The target is a Clp R domain-containing protein from the Terrabacteria group.

Target sequence: MQEARTSPRMKRVLERAAEIGWVHTGEPFVGTENVLRALVEDQDGIAASVLRELGVTHRIAERLDQIMSSTSYRTPSRTLHVTPPDE

Starting nanobody, numbered sequentially along the chain: QVQLQESGGGLVQAGGSLRLSCTTSGFTSGSRDVSWFRQAPGEEREFVGAIFWSGGTIYYADSVKGRFTISRDNAKNTFYLQMNSLKTEDTAVYYCAALYFDLETLTPYQYWGQGTQVTVSS

Here is the predicted structure of the unmutated complex.
């Protein structure tokens, strides 16, 4: 199995997604909702450009912020949280 | 290596104020996110608030909004939690934590301080 290469832009998006998820949940877990939120704010990226062309960027960001700020989201399932390795 | 150290805890009367400090070291220069958590005996750890480096966004848990304020002093590598209008339910060990994202492994890590006790008496 060959490892796929990840662009510098994608690495920055994943870093931002981790930050978004962590401040909402307190866990170092990256969910797809965190990645989408990070993609929307990555204004110079192709993904964000397409979303702007479709006119949905603001609605996506607003809806994701609503979900991630909800009490049910910020009380995550314990079965999804593992202690990360210390480095 | 990354290290965080909390200080400033103690005993305070309800309605009082207290300021906690989180001194950080070992981070790569530049931006970092810091969060405050707390844990009361027999309770799960609870998010209190966070400050994003990028954009300066500050988040608070609903239970502390309007009473707690997060700030930082980059020259001292220190983050602060100003706690006002304290209630007995704010009694807990308070932790600061930092998130590090390793760009080579694409893995988020978190680092924790040892905690500082805050006790609010009625």

Every structure here, and the effect of every swap, is a computed prediction rather than a measurement.

## Ser35Phe

The first mutant, Ser35Phe in the binder's CDR1, comes out behind the starting design in the prediction. Ser35 sits against the target's Trp22. The mutant cannot be placed reliably on the target, but a phenyl ring may be too bulky beside that large indole. Like any swap that falls behind, it is dropped.

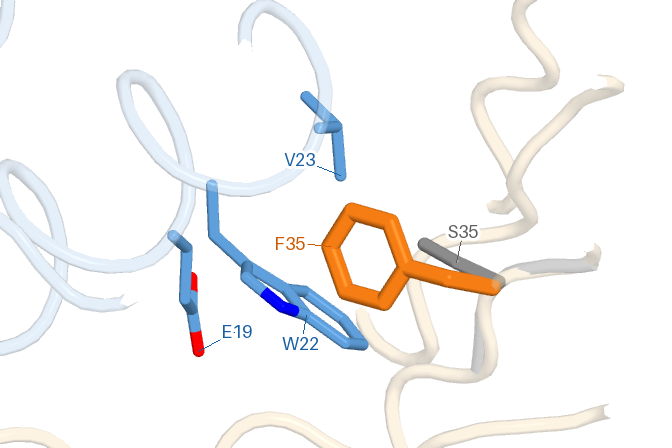
Ser35Phe laid onto the earlier pose, with the old side chain gray, the new one orange and the target's Glu19, Trp22 and Val23 blue. Here and below, any dashes link polar atoms that lie close in one sampled model; the text counts only contacts that most of the models share.

## Asp33Tyr

Asp33Tyr, also in CDR1, is predicted to weaken binding. Asp33 lies against the target's Glu19, putting two negative charges together. Tyrosine removes one, yet the mutant has no dependable pose. Perhaps fitting a large ring here costs more than easing the repulsion gains.

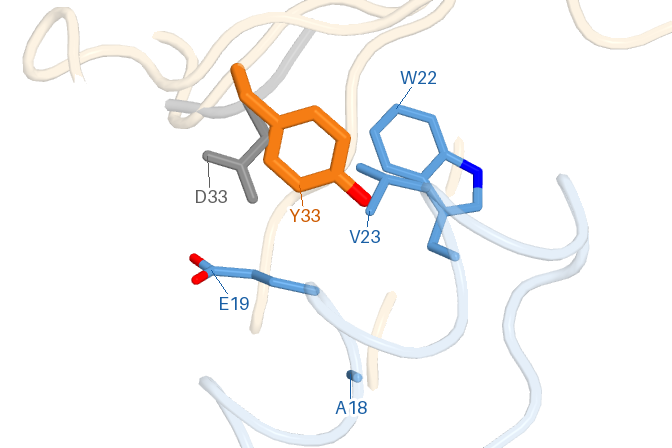
Asp33Tyr laid onto the earlier pose, near the target's Ala18, Glu19, Trp22 and Val23.

## Phe52Leu

In CDR2, Phe52Leu falls behind the starting design in the prediction. Phe52 covers the target's Glu19 and Val23. Leucine is smaller but still hydrophobic, and with the mutant's placement uncertain, the contacts do not explain the loss.

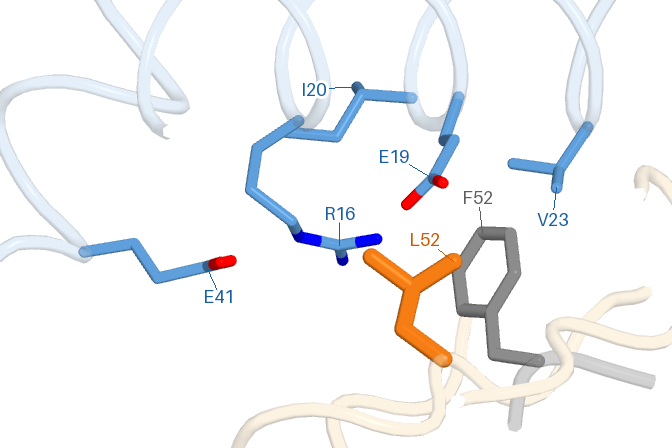
Phe52Leu with the target's Arg16, Glu19, Ile20, Val23 and Glu41.

## Ser35Ile and Gln110His

Together, Ser35Ile and Gln110His weaken predicted binding. Both original residues meet the target's Trp22: Ser35 rests against it, while Gln110 in CDR3 hydrogen-bonds to it and also touches the target's Pro28. No clear pose emerges. Isoleucine could crowd the indole, or the stiffer histidine could miss the hydrogen bond.

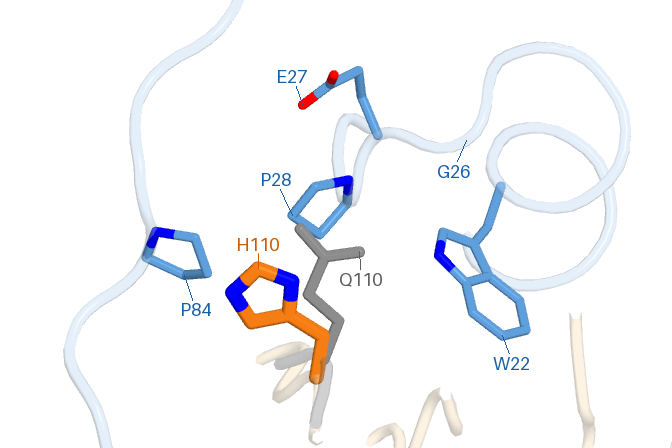
Gln110His laid onto the earlier pose, near the target's Trp22, Gly26, Glu27 and Pro28.

## Ala50Leu and Leu99Tyr

The prediction puts Ala50Leu with Leu99Tyr behind the starting design. Ala50 in CDR2 has no consistent target contact, whereas Leu99 in CDR3 nestles among the target's Ala18, Glu19 and Trp22. Both swaps add bulk, which may spoil a close fit, though there is no trustworthy pose to check.

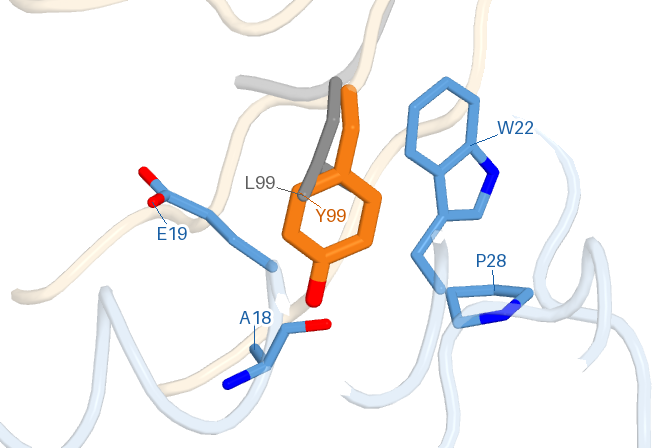
Leu99Tyr with the target's Ala18, Glu19, Trp22 and Pro28.

## Ala97Ile

Ala97Ile comes out behind in the prediction. Ala97, at the base of CDR3, touches the target's Trp22 and has only a methyl group for a side chain. The mutant's position is unresolved, but as at binder position 35, the result suggests limited room around the indole.

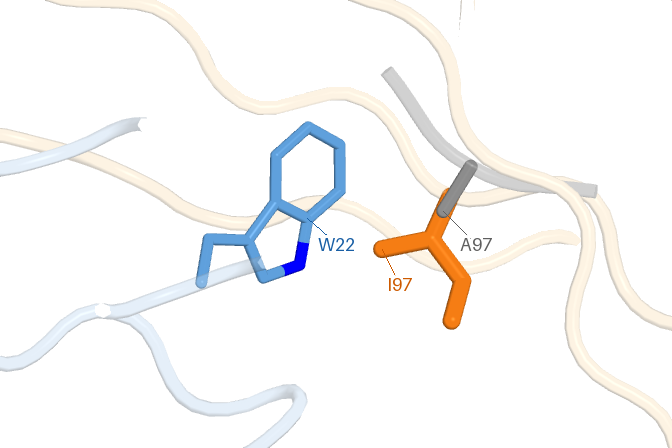
Ala97Ile beside the target's Trp22.

## Gly55Arg

Gly55Arg in CDR2 is predicted to strengthen binding. Glycine makes no lasting contact, while the long, positive arginine reaches the target's Glu41 and forms a salt bridge. It also lies against the target's Arg16, a like charge, but the added contacts apparently outweigh the repulsion. This mutant becomes the best design so far.

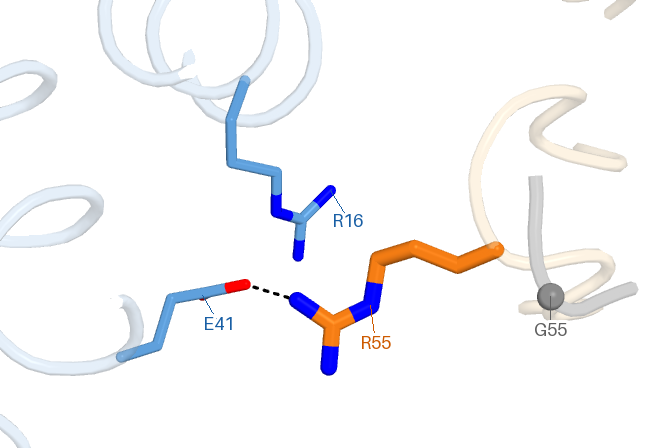
Gly55Arg with the target's Arg16 and Glu41, the old binder laid onto the new pose.

## Leu106Gln

Added to the Arg55 design, Leu106Gln weakens predicted binding. Leu106 in CDR3 leans on the target's Thr6, Lys11 and Leu14. The mutant has no reliable pose, but a polar amide is plausibly a poor partner for a leucine and the carbon stretch of a lysine.

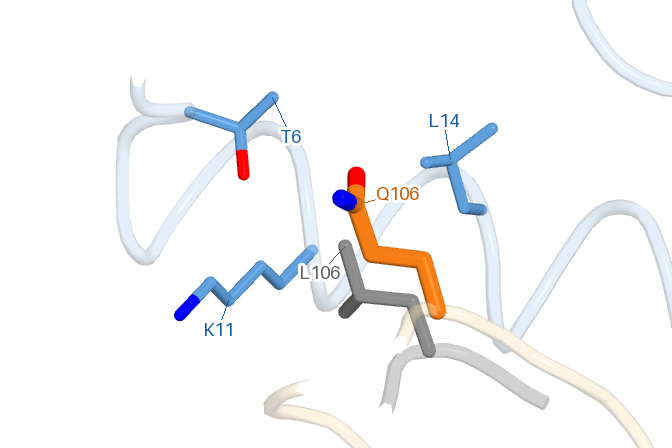
Leu106Gln with the target's Thr6, Lys11 and Leu14.

## Leu99Phe and Phe101Met

Leu99Phe with Phe101Met trails the best design so far in the prediction. In that design, Leu99 touches the target's Ala18, Glu19, Trp22 and Pro28, and Phe101 covers Leu14, Glu15 and Ala18 on the target's helix. Both CDR3 swaps stay hydrophobic, so shape probably matters too, although the new contacts cannot be established.

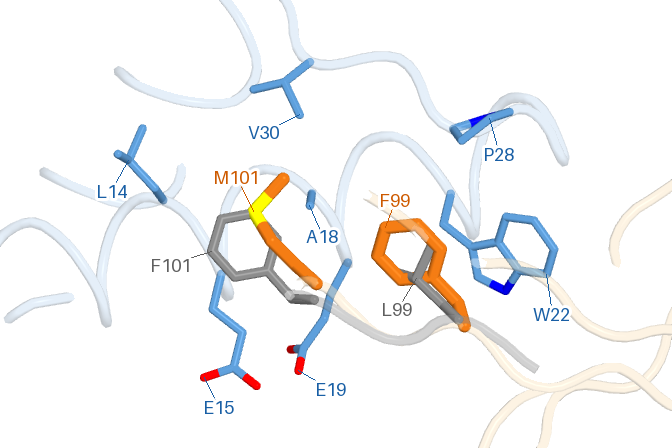
Leu99Phe and Phe101Met with the target's Leu14, Glu15, Ala18, Glu19, Trp22 and Pro28.

## Ser31Asn and Phe101His

Combining Ser31Asn with Phe101His is predicted to weaken binding. Ser31 in CDR1 hydrogen-bonds to the target's Glu15, a contact asparagine loses. His101 still touches Glu15 but gives up the target's Leu14 and Ala18, as might be expected of a smaller, more polar ring. Either loss could account for the result.

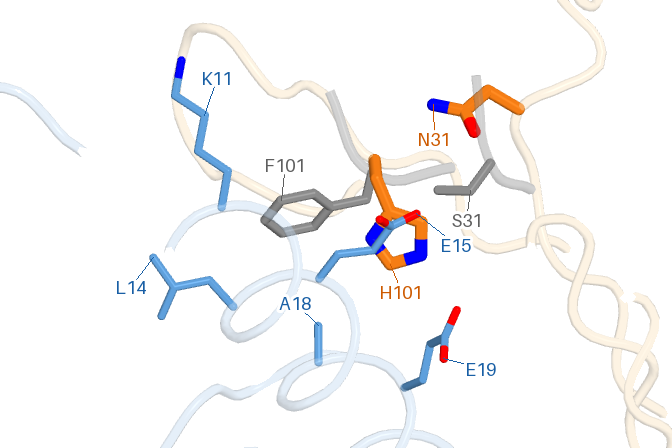
Phe101His and Ser31Asn with the target's Lys11, Leu14, Glu15, Ala18 and Glu19.

## Tyr59Phe and Phe101Trp

Tyr59Phe plus Phe101Trp lands far behind in the prediction. The first swap removes a hydroxyl from a CDR2 residue resting on the target's Val23. The second enlarges the ring over the target's Leu14, Glu15 and Ala18. Tryptophan may not fit there, but with two changes and no credible pose, the cause stays open.

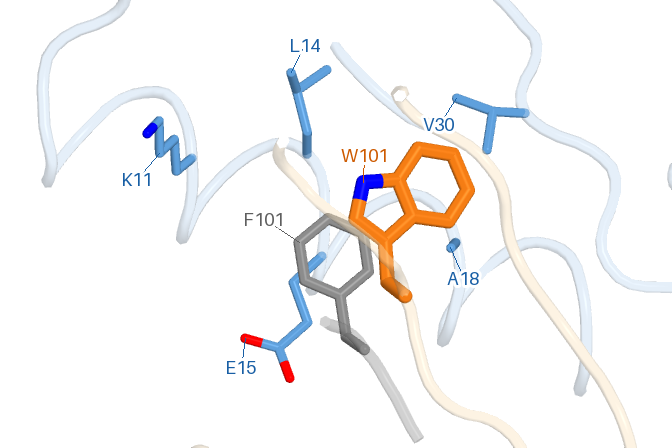
Phe101Trp with the target's Lys11, Leu14, Glu15, Ala18 and Val30.

## Phe52Leu and Ala98Gly

Phe52Leu, now paired with Ala98Gly, comes out behind in the prediction. Leu52 keeps the contacts with the target's Glu19 and Val23, and binder residue 98 only grazes the target's Trp22 in either form. Elsewhere, the binder's framework Phe37 loses touch with Trp22. Glycine might loosen the base of CDR3, but its effect is not isolated.

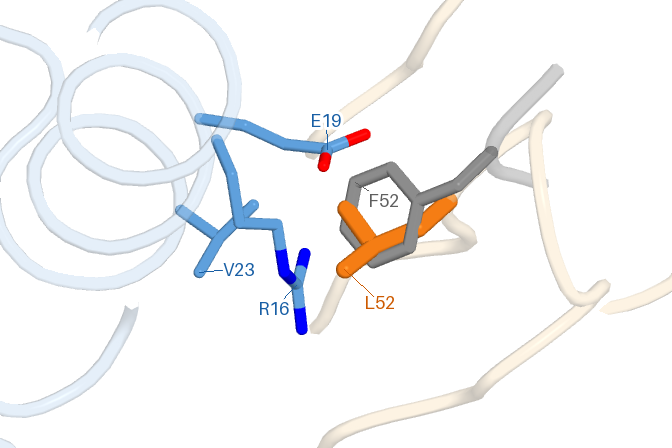
Phe52Leu with the target's Arg16, Glu19 and Val23.

## Phe52Pro

Predicted binding weakens sharply with Phe52Pro, and the binder finds no convincing placement. Proline has less reach than phenylalanine toward the target's Glu19 and Val23. It also restricts the backbone and lacks an amide hydrogen, so it may distort CDR2.

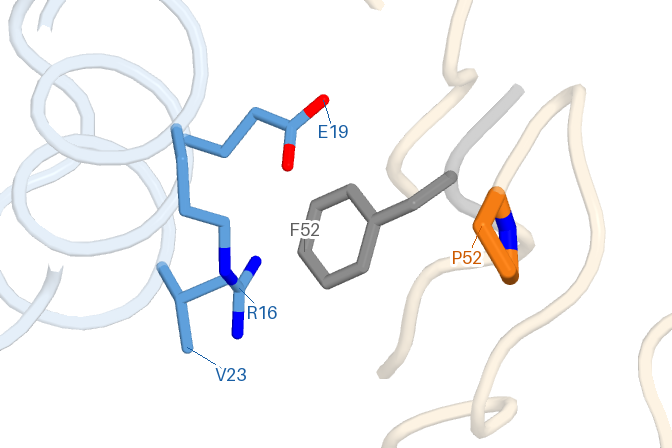
Phe52Pro laid onto the earlier pose, near the target's Arg16, Glu19 and Val23.

## Ser31Arg and Asp33Ser

Ser31Arg with Asp33Ser comes out ahead in the prediction. Arg31 replaces a hydrogen bond to the target's Glu15 with a salt bridge, and Ser33 hydrogen-bonds to the target's Glu19, where aspartate brought a like charge. The binder's Trp53 and Ser54 also gain backbone hydrogen bonds with Glu19, and Ser54 now touches Glu15.

Both swaps seem suited to this acidic stretch of helix, though their contributions cannot be separated. They join Arg55 in the best design so far.

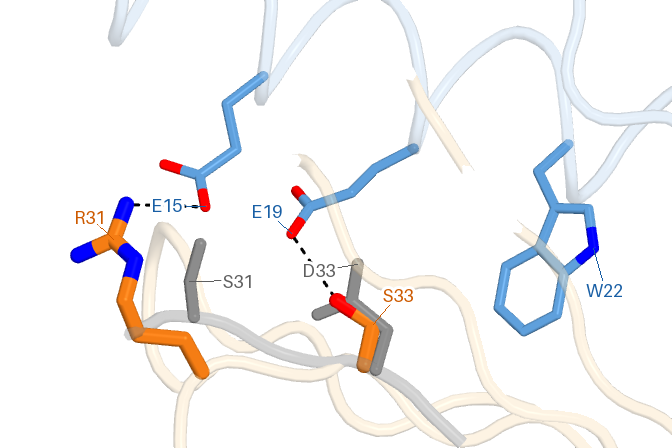
Asp33Ser and Ser31Arg with the target's Glu15, Glu19 and Trp22.

## Phe52Leu and Ser54Thr

Pairing Phe52Leu with Ser54Thr strengthens predicted binding. Leu52 preserves the contacts with the target's Glu19 and Val23. Threonine keeps serine's hydroxyl and adds a methyl group. It still engages the target's Glu15 and Glu19, and adds packing and hydrogen bonds with the target's Arg16.

Nearby, the binder's Thr57 hydrogen-bonds to Arg16, and its Arg55 to the backbone of the target's Glu41. The binder's Ser33 gains contact with the target's Trp22, while its Phe37 leaves Trp22 and Gly26. Since Phe52Leu fell behind earlier, threonine is a tempting explanation, but the surrounding design has changed and Ser54Thr is not tested alone. Both swaps carry forward.

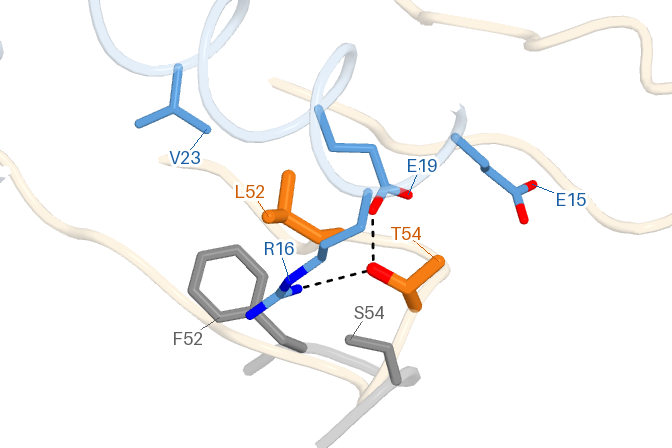
Ser54Thr and Phe52Leu with the target's Glu15, Arg16, Glu19 and Val23.

## Ala98Ser

Ala98Ser falls behind the best design so far in the prediction. Alanine and serine alike only brush the target's Trp22 from this CDR3 position, so the contacts offer no explanation.

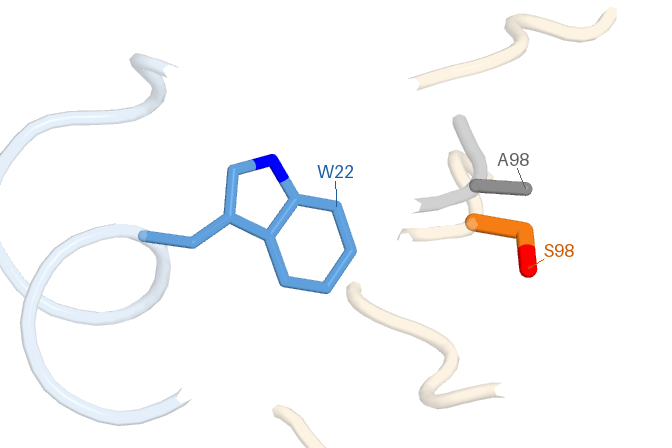
Ala98Ser near the target's Trp22.

## Arg55Ala and Phe101Arg

Arg55Ala with Phe101Arg is predicted to weaken binding greatly. Ala55 loses every contact with the target's Glu41, including the salt bridge. Arg101 forms a new one with the target's Glu15 but leaves Leu14 and Ala18. The pose shifts, and the binder's Ser33 and Ser35 slip off the target's Trp22. The new charge pair apparently cannot repay these combined losses.

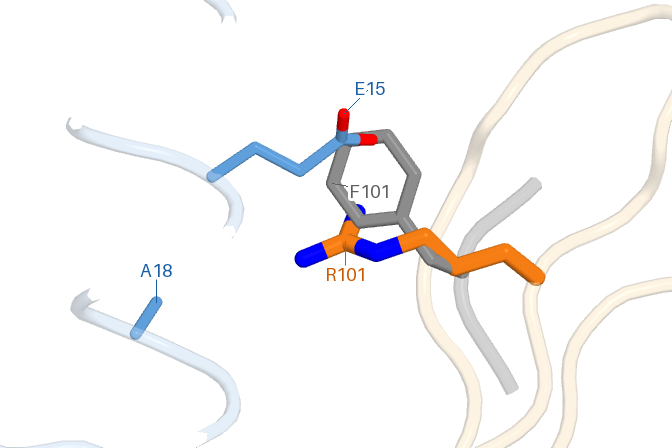
Phe101Arg with the target's Glu15 and Ala18, the old binder laid onto the new pose.

## Thr54Ile and Tyr109Ile

The mutant with Thr54Ile and Tyr109Ile comes out behind in the prediction. Ile54 still touches the target's Glu15, Arg16 and Glu19, but it has no hydroxyl, and of threonine's hydrogen bonds only the backbone link with Glu19 survives. The binder's Thr57 also loses its bond to Arg16. Binder position 109 has no consistent contact before or after, so the lost hydrogen bonds are a plausible, unproven cause.

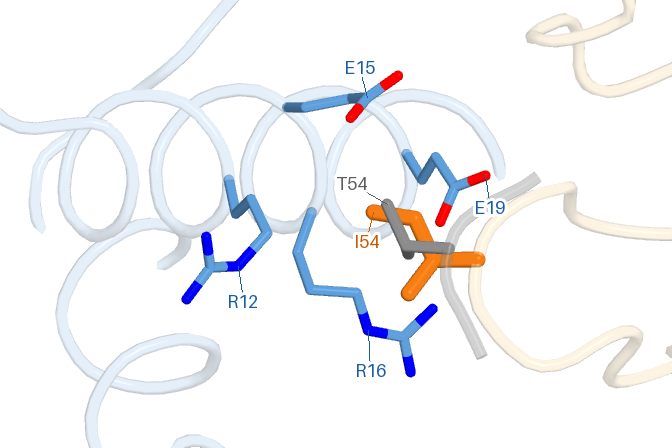
Thr54Ile with the target's Arg12, Glu15, Arg16 and Glu19.

## Arg31Trp and Leu99Gly

Arg31Trp plus Leu99Gly brings a large drop in predicted binding. Trp31 trades the salt bridge with the target's Glu15 for a hydrogen bond and settles against Glu19 and Trp22. Gly99 loses leucine's packing with the target's Ala18, Glu19 and Pro28 and scarcely reaches Trp22. The pose shifts, possibly because bulk is added in one place and removed from another.

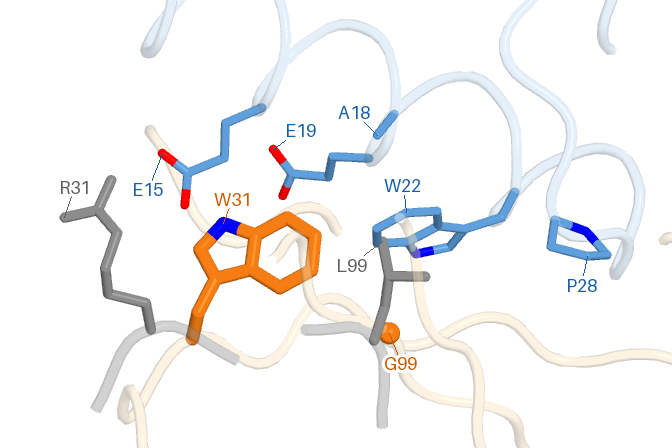
Leu99Gly and Arg31Trp with the target's Glu15, Ala18, Glu19, Trp22 and Pro28.

## What the predictions favor

The best design overall carries Ser31Arg, Asp33Ser, Phe52Leu, Ser54Thr and Gly55Arg. It comes out far ahead of the start in the prediction, with a confidently modelled interface.

Final sequence: QVQLQESGGGLVQAGGSLRLSCTTSGFTSGRRSVSWFRQAPGEEREFVGAILWTRGTIYYADSVKGRFTISRDNAKNTFYLQMNSLKTEDTAVYYCAALYFDLETLTPYQYWGQGTQVTVSS

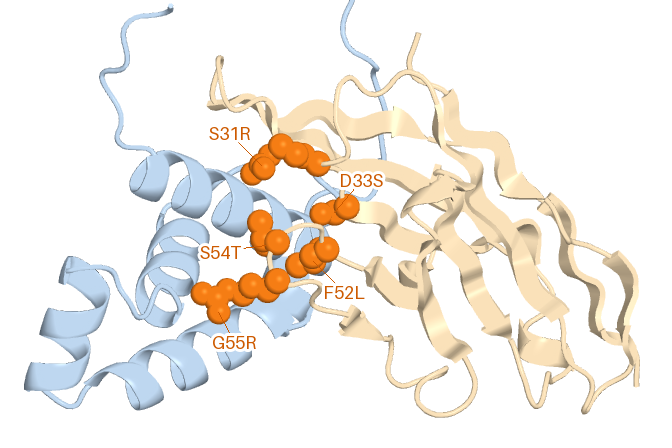
The whole final complex, with the target pale blue, the binder pale orange and side chains that differ from the start as orange spheres.

The predictions favor a hydrophobic CDR3 along the target's helix, with the binder's Leu99, Phe101 and Leu106 covering the target's Leu14, Ala18 and Trp22. Around Trp22, they favor small residues at binder positions 35 and 97, alongside a hydrogen bond from Gln110. The target's Val23 is covered by the binder's Phe47, Tyr59 and a hydrophobic residue at 52, where leucine comes out ahead only in the company of Thr54.

For the target's charged residues, they favor matching partners: arginines at binder positions 31 and 55 for Glu15 and Glu41, and small hydroxyl side chains at 33 and 54 for Glu19 and, from 54, Arg16.

They argue against extra bulk beside the target's Trp22, tyrosine at binder position 33, proline at 52, glutamine at 106 and changes to Ala98. Every mutant that replaces the binder's Leu99 or Phe101 also falls behind, though always with a second swap, so the predictions favor leaving both in place.